# Designing a minibinder against a BolA-like protein

The binder covers a surface of a BolA-like protein made of a helical face, the adjoining strands, and a patch of histidines bordered by loops.

Target sequence: MNVGRPLANSMRKKISDALKPSVLEIVDESWQHAGHSGNPSGDASAETHFNVEIVSEMFEGLNQVKRQRKVYQLLEEEFNEKGLHALQMKTKTPEEYELSAKK

Starting minibinder, 89 residues: SLSEEERELMRKIFKKTIKIMRELGFNKALVKDAEQILEAGKIEKAGVVIRSVAFALPERFEKVLERLKEEGVSEEDIEKLLYYLLFNQ

Backbone model:
Amino acid sequence: MNVGRPLANSMRKKISDALKPSVLEIVDESWQHAGHSGNPSGDASAETHFNVEIVSEMFEGLNQVKRQRKVYQLLEEEFNEKGLHALQMKTKTPEEYELSAKK
Amino acid sequence: SLSEEERELMRKIFKKTIKIMRELGFNKALVKDAEQILEAGKIEKAGVVIRSVAFALPERFEKVLERLKEEGVSEEDIEKLLYYLLFNQ
Repeated sequence: MNVGRPLANSMRKKISDALKPSVLEIVDESWQHAGHSGNPSGDASAETHFNVEIVSEMFEGLNQVKRQRKVYQLLEEEFNEKGLHALQMKTKTPEEYELSAKK
Repeated sequence: SLSEEERELMRKIFKKTIKIMRELGFNKALVKDAEQILEAGKIEKAGVVIRSVAFALPERFEKVLERLKEEGVSEEDIEKLLYYLLFNQ
């Protein structure tokens, strides 16, 4: 078991502190891009690709580009210094989330 | 969602973009990852890497765009790249 997920933990803290989300889901998808073999270079510290969902009242009044730019800017250090390669995200207000979740 | 023609165009543009990112000294592991993803034919996934860099490191990515122009990539193709990055998440 790998209890050390430093990049995921850093992202969770930064996003939580800045956006106070009511929903924050962070999914490590790095294995999908490391070559499909359960890759030996893919030890538990190989955190490179993530998919996140962020629900925050702070997104009200912002279009998708502005929401995502805000999140990307929070994580500049992770991209620049900590091995983050790719981040896909869904950014919703609580109202948008409730509507989509009922489907 | 991309037609086969659009996929081939994006593959060519992405390849040049990633090459320039390597030449401009972007993180080596990131560049190698993007190259491998693109060589595997995962064009949309390579696009996620490029988009993430463009949004997280906008000043550095502007240098990539300047280099694409210097290497003869048309403004039309650069506009297609930017449109793809803005609208394919």

All structures and outcomes here come from computation, and no affinity has been measured. Each candidate carries substitutions in the binder and is compared with the reference, the best design so far.

## Around the histidines and strands

The first candidate combines Asp33Ile and Ala56Phe. Asp33 hydrogen-bonds to target His49 and His85, while Ala56 rests on target Phe79. The pair is expected to reduce affinity. Ile33 only grazes the histidines. Phe56 spreads from target Tyr72 to Leu87, but binder Ser52 loses contact with target Phe79. Lost hydrogen bonds or crowding could be responsible.

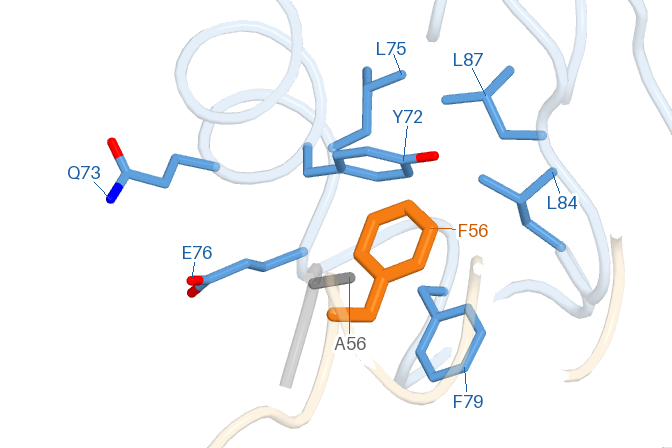
Ala56Phe beside target Tyr72, Phe79 and Leu87, with the old side chain in gray, the new in orange and target residues in blue. The close-ups each come from a single predicted structure, whose polar contacts are dashed; a bond that most other predictions lack is treated as absent in the text.

Next come Lys42Ile, at a loop residue bonded to the backbone of target Gln32, and Val48Phe, at a helix residue lying against target Ala86 and Gln88. The result is a predicted loss. Ile42 finds no lasting partner, and Phe48 keeps only Gln88, so the added hydrophobic bulk apparently buys no extra packing.

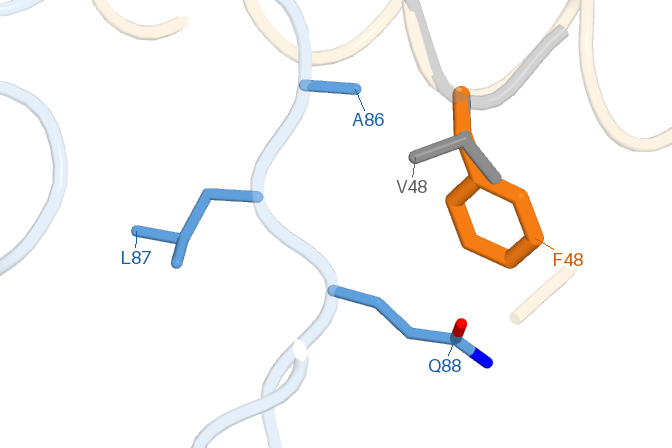
Val48Phe with target Ala86, Leu87 and Gln88.

Leu30Asp and Ile37Leu alter residues that pack against target His85 and His33, respectively. This candidate is predicted to be severely damaging, and it has no reliable bound model. Putting a charge in place of the hydrophobic cover on His85 is a plausible cause, though the two changes cannot be separated.

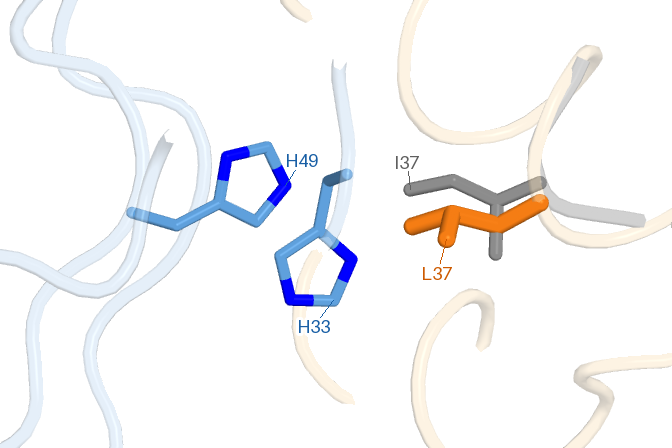
Ile37Leu near target His33 and His49, with the variant overlaid on the earlier design's pose.

Ala29 scarcely reaches target His85, and Lys45 lies against target His33. Together, Ala29Leu and Lys45Leu are predicted to be tolerated, leaving the reference unchanged. Leu29 remains marginal, while Leu45 touches target His33 and His49. Position 45 seems able to pack without a positive charge.

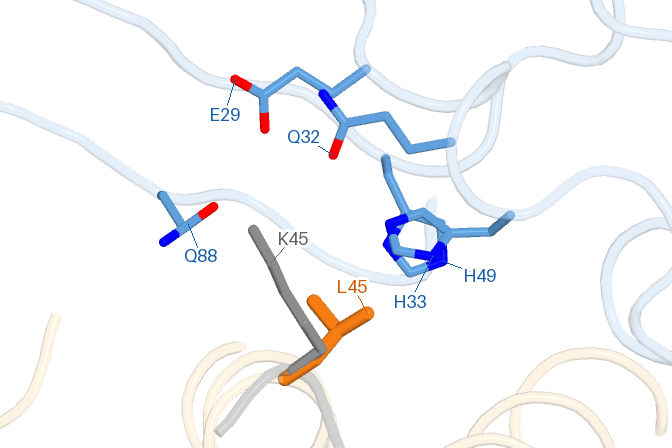
Lys45Leu among target Glu29, His33 and His49.

Ala29Ser comes with Val49Met, whose original valine only brushes target His49, His85 and Ala86. The combination is expected to enhance affinity and becomes the reference. Ser29 hydrogen-bonds to His85, and Met49 packs against both histidines. New hydrogen bonds also join the backbone of binder Leu30 to His85 and binder Arg60 to target Asn80. A hydroxyl and a longer, flexible chain probably turn near misses into useful contacts.

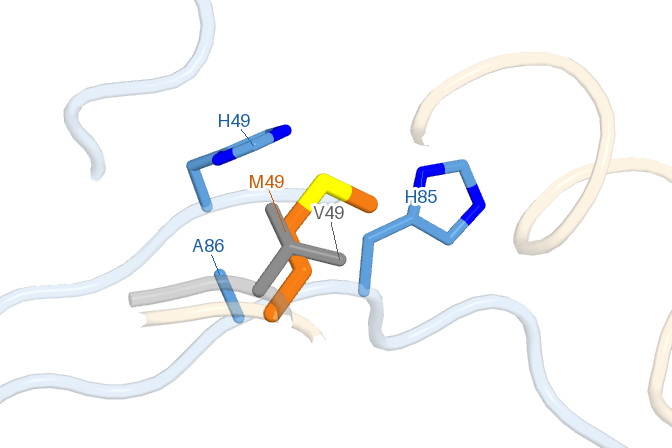
Val49Met with target His49, His85 and Ala86.

Met49Phe changes that methionine against the histidines, and Leu86Tyr changes a residue touching target Val65. A large predicted loss follows, with no dependable pose. Either rigid ring may be too bulky for the space an aliphatic chain occupied.

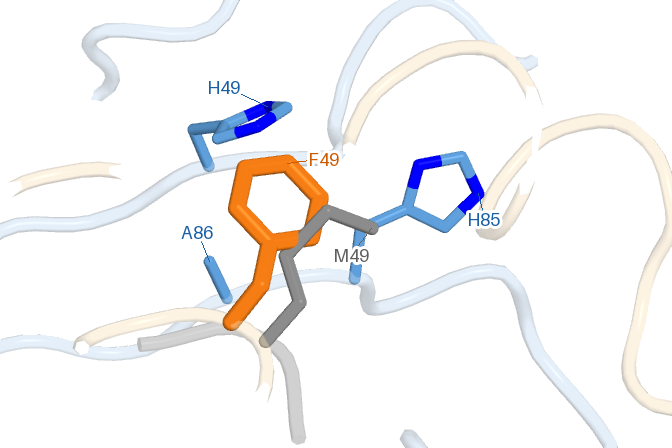
Met49Phe beside target His49, His85 and Ala86.

## The helical face and its borders

Phe55Met stands alone. Phe55 lies across target Val65, Arg69 and Tyr72, and its backbone bonds to target Gln73. Predicted affinity is essentially unchanged, and the reference keeps phenylalanine. Met55 packs on target Gln68, Arg69 and Tyr72, although binder Gln89 loses hydrogen bonds. A sizeable nonpolar chain evidently can do this job without being aromatic.

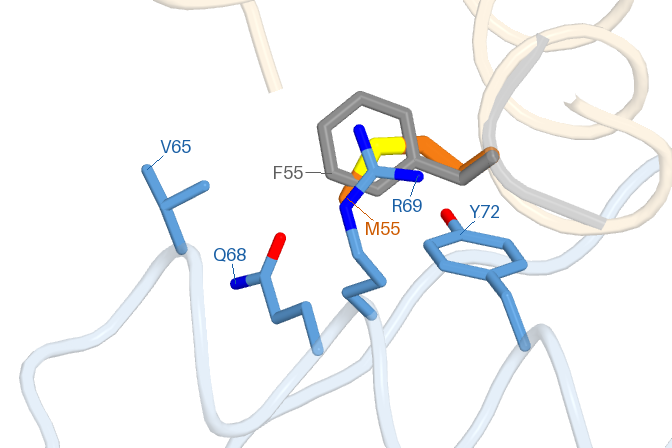
Phe55Met against target Val65, Gln68, Arg69 and Tyr72.

Ser29His and Asp33Lys replace residues that hydrogen-bond to target His85 and, for Asp33, to target His49 as well. The pair is computed to be strongly unfavorable, and no convincing complex emerges. Lysine cannot accept hydrogen bonds as aspartate does, and both larger side chains may disturb the local geometry.

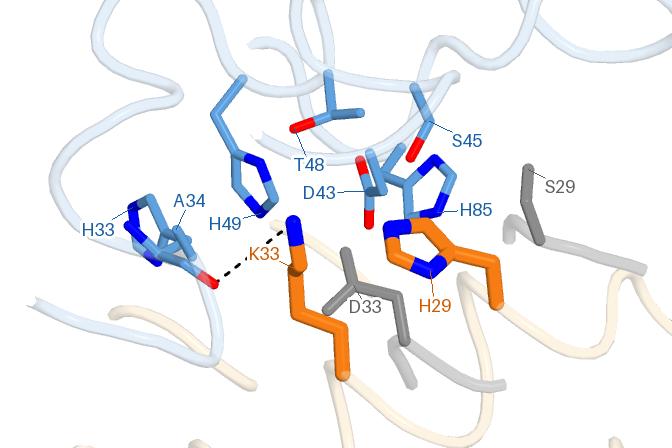
Asp33Lys and Ser29His near target His33, His49 and His85.

Phe55Val changes the ring on the helical face, while Leu57Ala changes a loop residue resting on target Glu76 and Asn80. These substitutions are expected to reduce affinity sharply. The pose is uncertain, but shortening both side chains presumably removes too much packing surface.

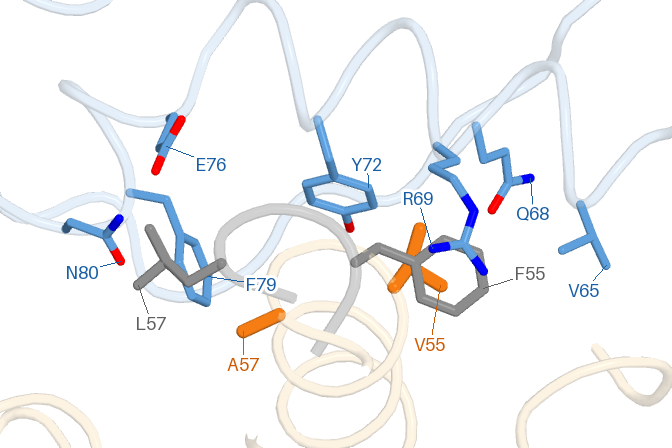
Phe55Val and Leu57Ala with target Arg69, Tyr72, Glu76 and Asn80.

Ser52 and Ala56 both sit against target Tyr72 and Phe79, and Ser52 also bonds to the backbone of target Leu87. Ser52Asn with Ala56Ser is predicted to be very damaging. No trustworthy pose results. Extra size and polarity may fit poorly so close to the aromatic rings.

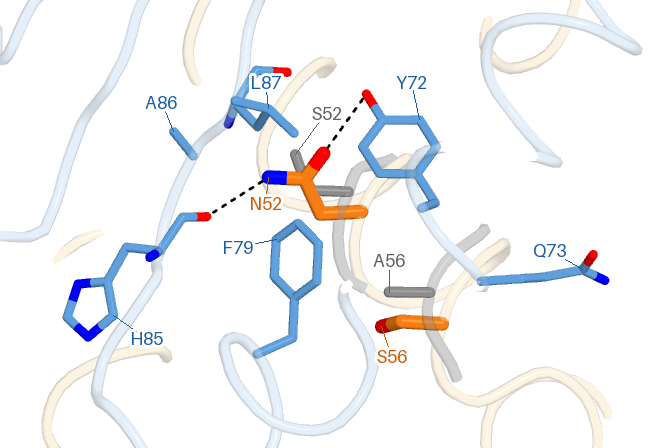
Ser52Asn and Ala56Ser beside target Tyr72, Phe79 and Leu87.

Phe55Tyr adds a hydroxyl to the ring lying on target Val65, Arg69 and Tyr72, and Arg60Gln replaces a hydrogen-bond partner of target Asn80. This candidate is computed to be unfavorable. Tyr55 makes the same packing contacts as the tolerated methionine, whereas Gln60 hardly reaches Asn80. The lost bond may matter, though a cost from the hydroxyl is also possible.

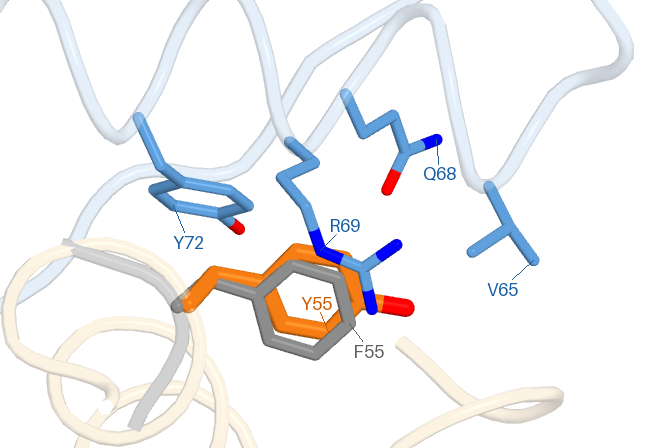
Phe55Tyr with target Val65, Gln68, Arg69 and Tyr72.

Ser29Ala removes the hydroxyl bonded to target His85, and Arg51Phe replaces a residue bonded to target Gln68 and Tyr72. The outcome is a predicted loss. Ala29 makes only glancing contact, and Phe51 simply packs on Tyr72. New packing near the binder's C-terminus apparently does not make up for the missing hydrogen bonds.

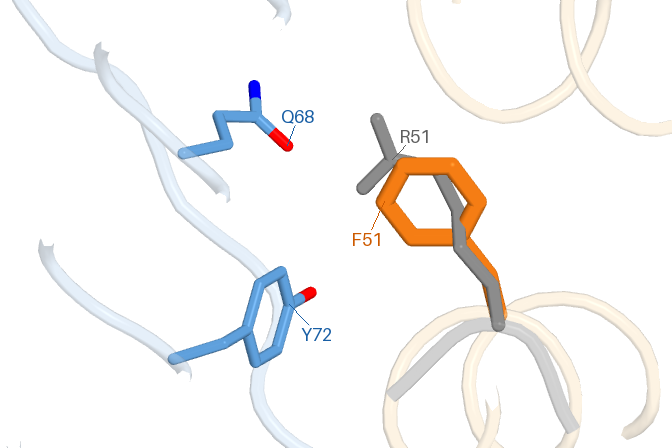
Arg51Phe beside target Gln68 and Tyr72.

Lys42Thr affects a residue with no stable contact in this reference, and Phe55Ser again replaces the ring on the helical face. Together they are expected to reduce affinity greatly. Thr42 is likewise unengaged, while Ser55 retains only target Tyr72. Uncovering target Val65 and Arg69 is the likelier cause, consistent with the earlier valine candidate.

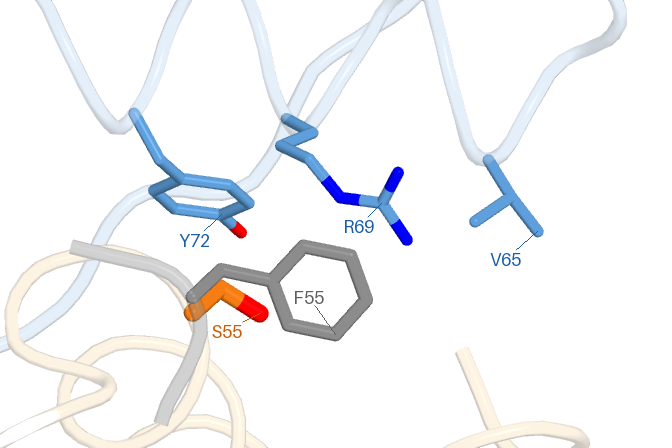
Phe55Ser with target Val65, Arg69 and Tyr72.

## His33, His85 and their surroundings

Ser29Tyr and Lys45Asn alter the hydrogen-bond partner of target His85 and a packing partner of target His33. The pair is predicted to be damaging. Asn45 still meets His33, but Tyr29 rests on target Pro40 instead of bonding to His85, and binder Arg60 releases target Asn80. Those lost bonds probably outweigh the new packing.

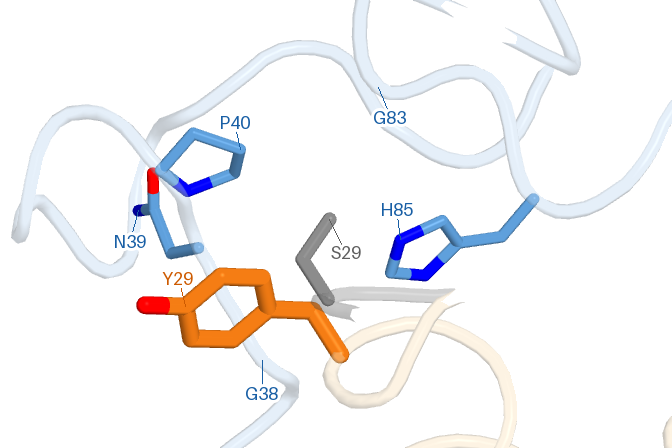
Ser29Tyr among target Gly38, Pro40 and His85.

Ile37Lys changes a residue that now lies just at the edge of target His33 and His49. It is predicted to be advantageous and is carried into the reference. Lys37 packs against His33, while binder Met49 gives up target His49. Lysine's longer chain likely reaches the ring while leaving its charge accessible to water.

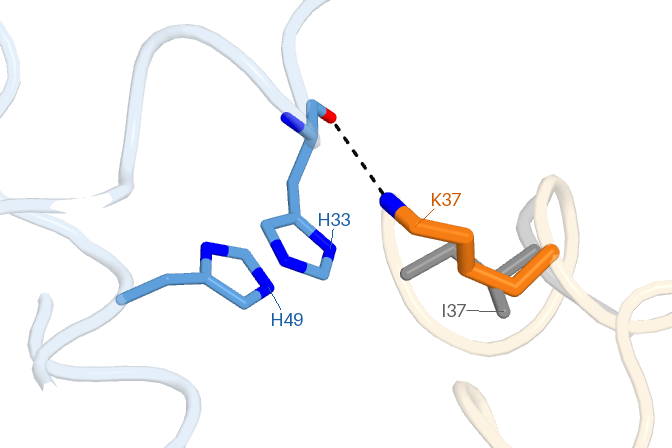
Ile37Lys with target His33 and His49.

Leu30Tyr and Met49Arg replace residues that both pack on target His85, with Leu30 also bonding to it through the backbone. The computed effect is highly unfavorable, and the binder has no well-defined placement. A large ring or a partly buried charge could each be at fault.

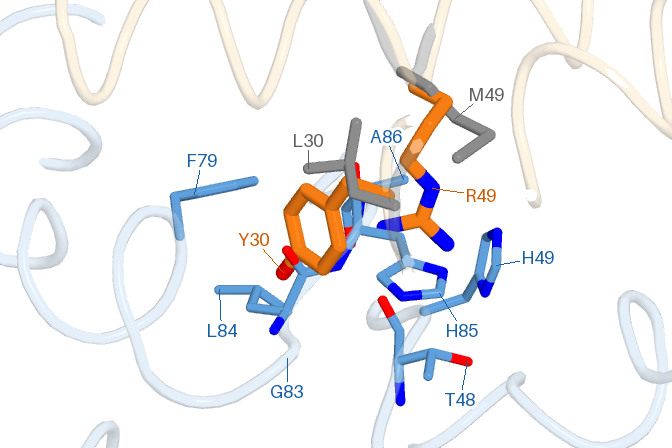
Leu30Tyr and Met49Arg around target His49, Phe79 and His85, with the variant superposed on the earlier design's pose.

Ala56Val enlarges the residue against target Tyr72 and Phe79, and Leu57Arg replaces the one against target Glu76 and Asn80. A large loss is predicted. Val56 keeps both partners and Arg57 bonds to Asn80, but binder Arg60 and Leu30 lose their hydrogen bonds to the target. Crowding or the loss of leucine's packing may shift the binder, and a new salt bridge from binder Lys45 to target Glu29 does not compensate.

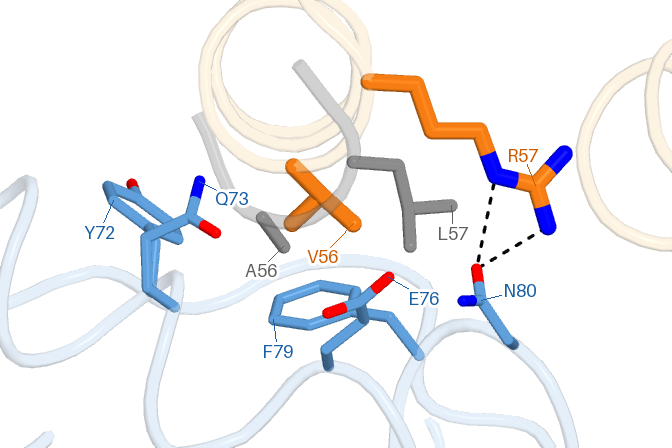
Ala56Val and Leu57Arg with target Tyr72, Glu76, Phe79 and Asn80.

Ser29Asp changes only the serine bonded to target His85. It is expected to reduce affinity. Asp29 barely meets the ring, suggesting that this bond depends on serine's size and hydroxyl geometry more than on polarity alone.

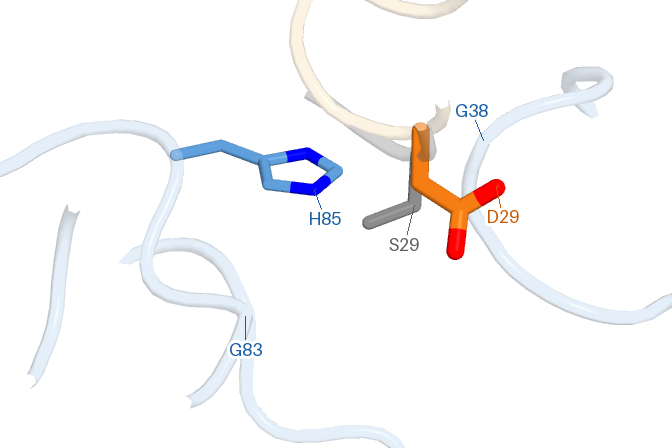
Ser29Asp near target Gly38, Gly83 and His85.

Leu30Tyr, at the leucine against target His85, is now paired with Lys45Glu, at the lysine against target His33. This is a predicted gain, and both substitutions enter the reference. Tyr30 preserves the packing and backbone bond to His85, and Glu45 still packs on His33. These similar contacts do not explain the gain. Because tyrosine is accommodated here, Met49Arg is the likelier cause of the earlier loss with Leu30Tyr.

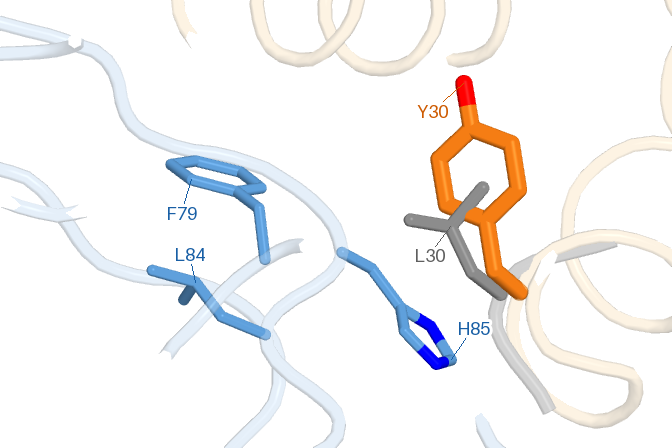
Leu30Tyr beside target Phe79, Leu84 and His85.

## The whole interface

The best design carries Ala29Ser, Leu30Tyr, Ile37Lys, Lys45Glu and Val49Met. Its interface is modelled with confidence, and its predicted binding is far better than that of the starting design.

Final sequence: SLSEEERELMRKIFKKTIKIMRELGFNKSYVKDAEQKLEAGKIEEAGVMIRSVAFALPERFEKVLERLKEEGVSEEDIEKLLYYLLFNQ

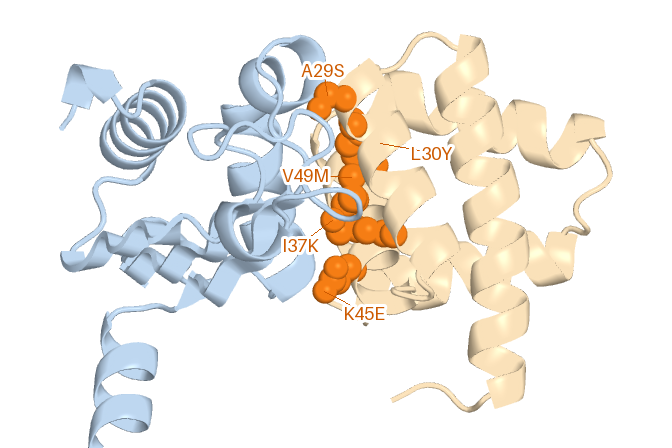
The final complex, with the target in pale blue, the binder in pale orange and side chains that differ from the start as orange spheres.

Around target His85, the predictions favor small polar partners combined with packing: binder Ser29 and Asp33 for hydrogen bonds, Tyr30 for cover, and a flexible, nonpolar Met49. Against target His33 they favor lysine at binder position 37. Position 45 keeps its contact with varied side chains and is glutamate in the best design.

On the target's helical face, they favor a large nonpolar residue at binder position 55, either phenylalanine or methionine, with small Ser52 and Ala56 against target Tyr72 and Phe79. Binder Leu57 supplies packing beside them, while Arg51 and Arg60 provide hydrogen bonds to target Gln68, Tyr72 and Asn80.

The changes to avoid, going by the predictions, are shrinking binder position 55, enlarging 52 or 56, putting aspartate at 29 or 30, placing a ring or a charge at 49, and trading the hydrogen bonds of Asp33 or Arg51 for hydrophobic bulk. Most of these cautions rest on paired substitutions, so their individual effects remain uncertain.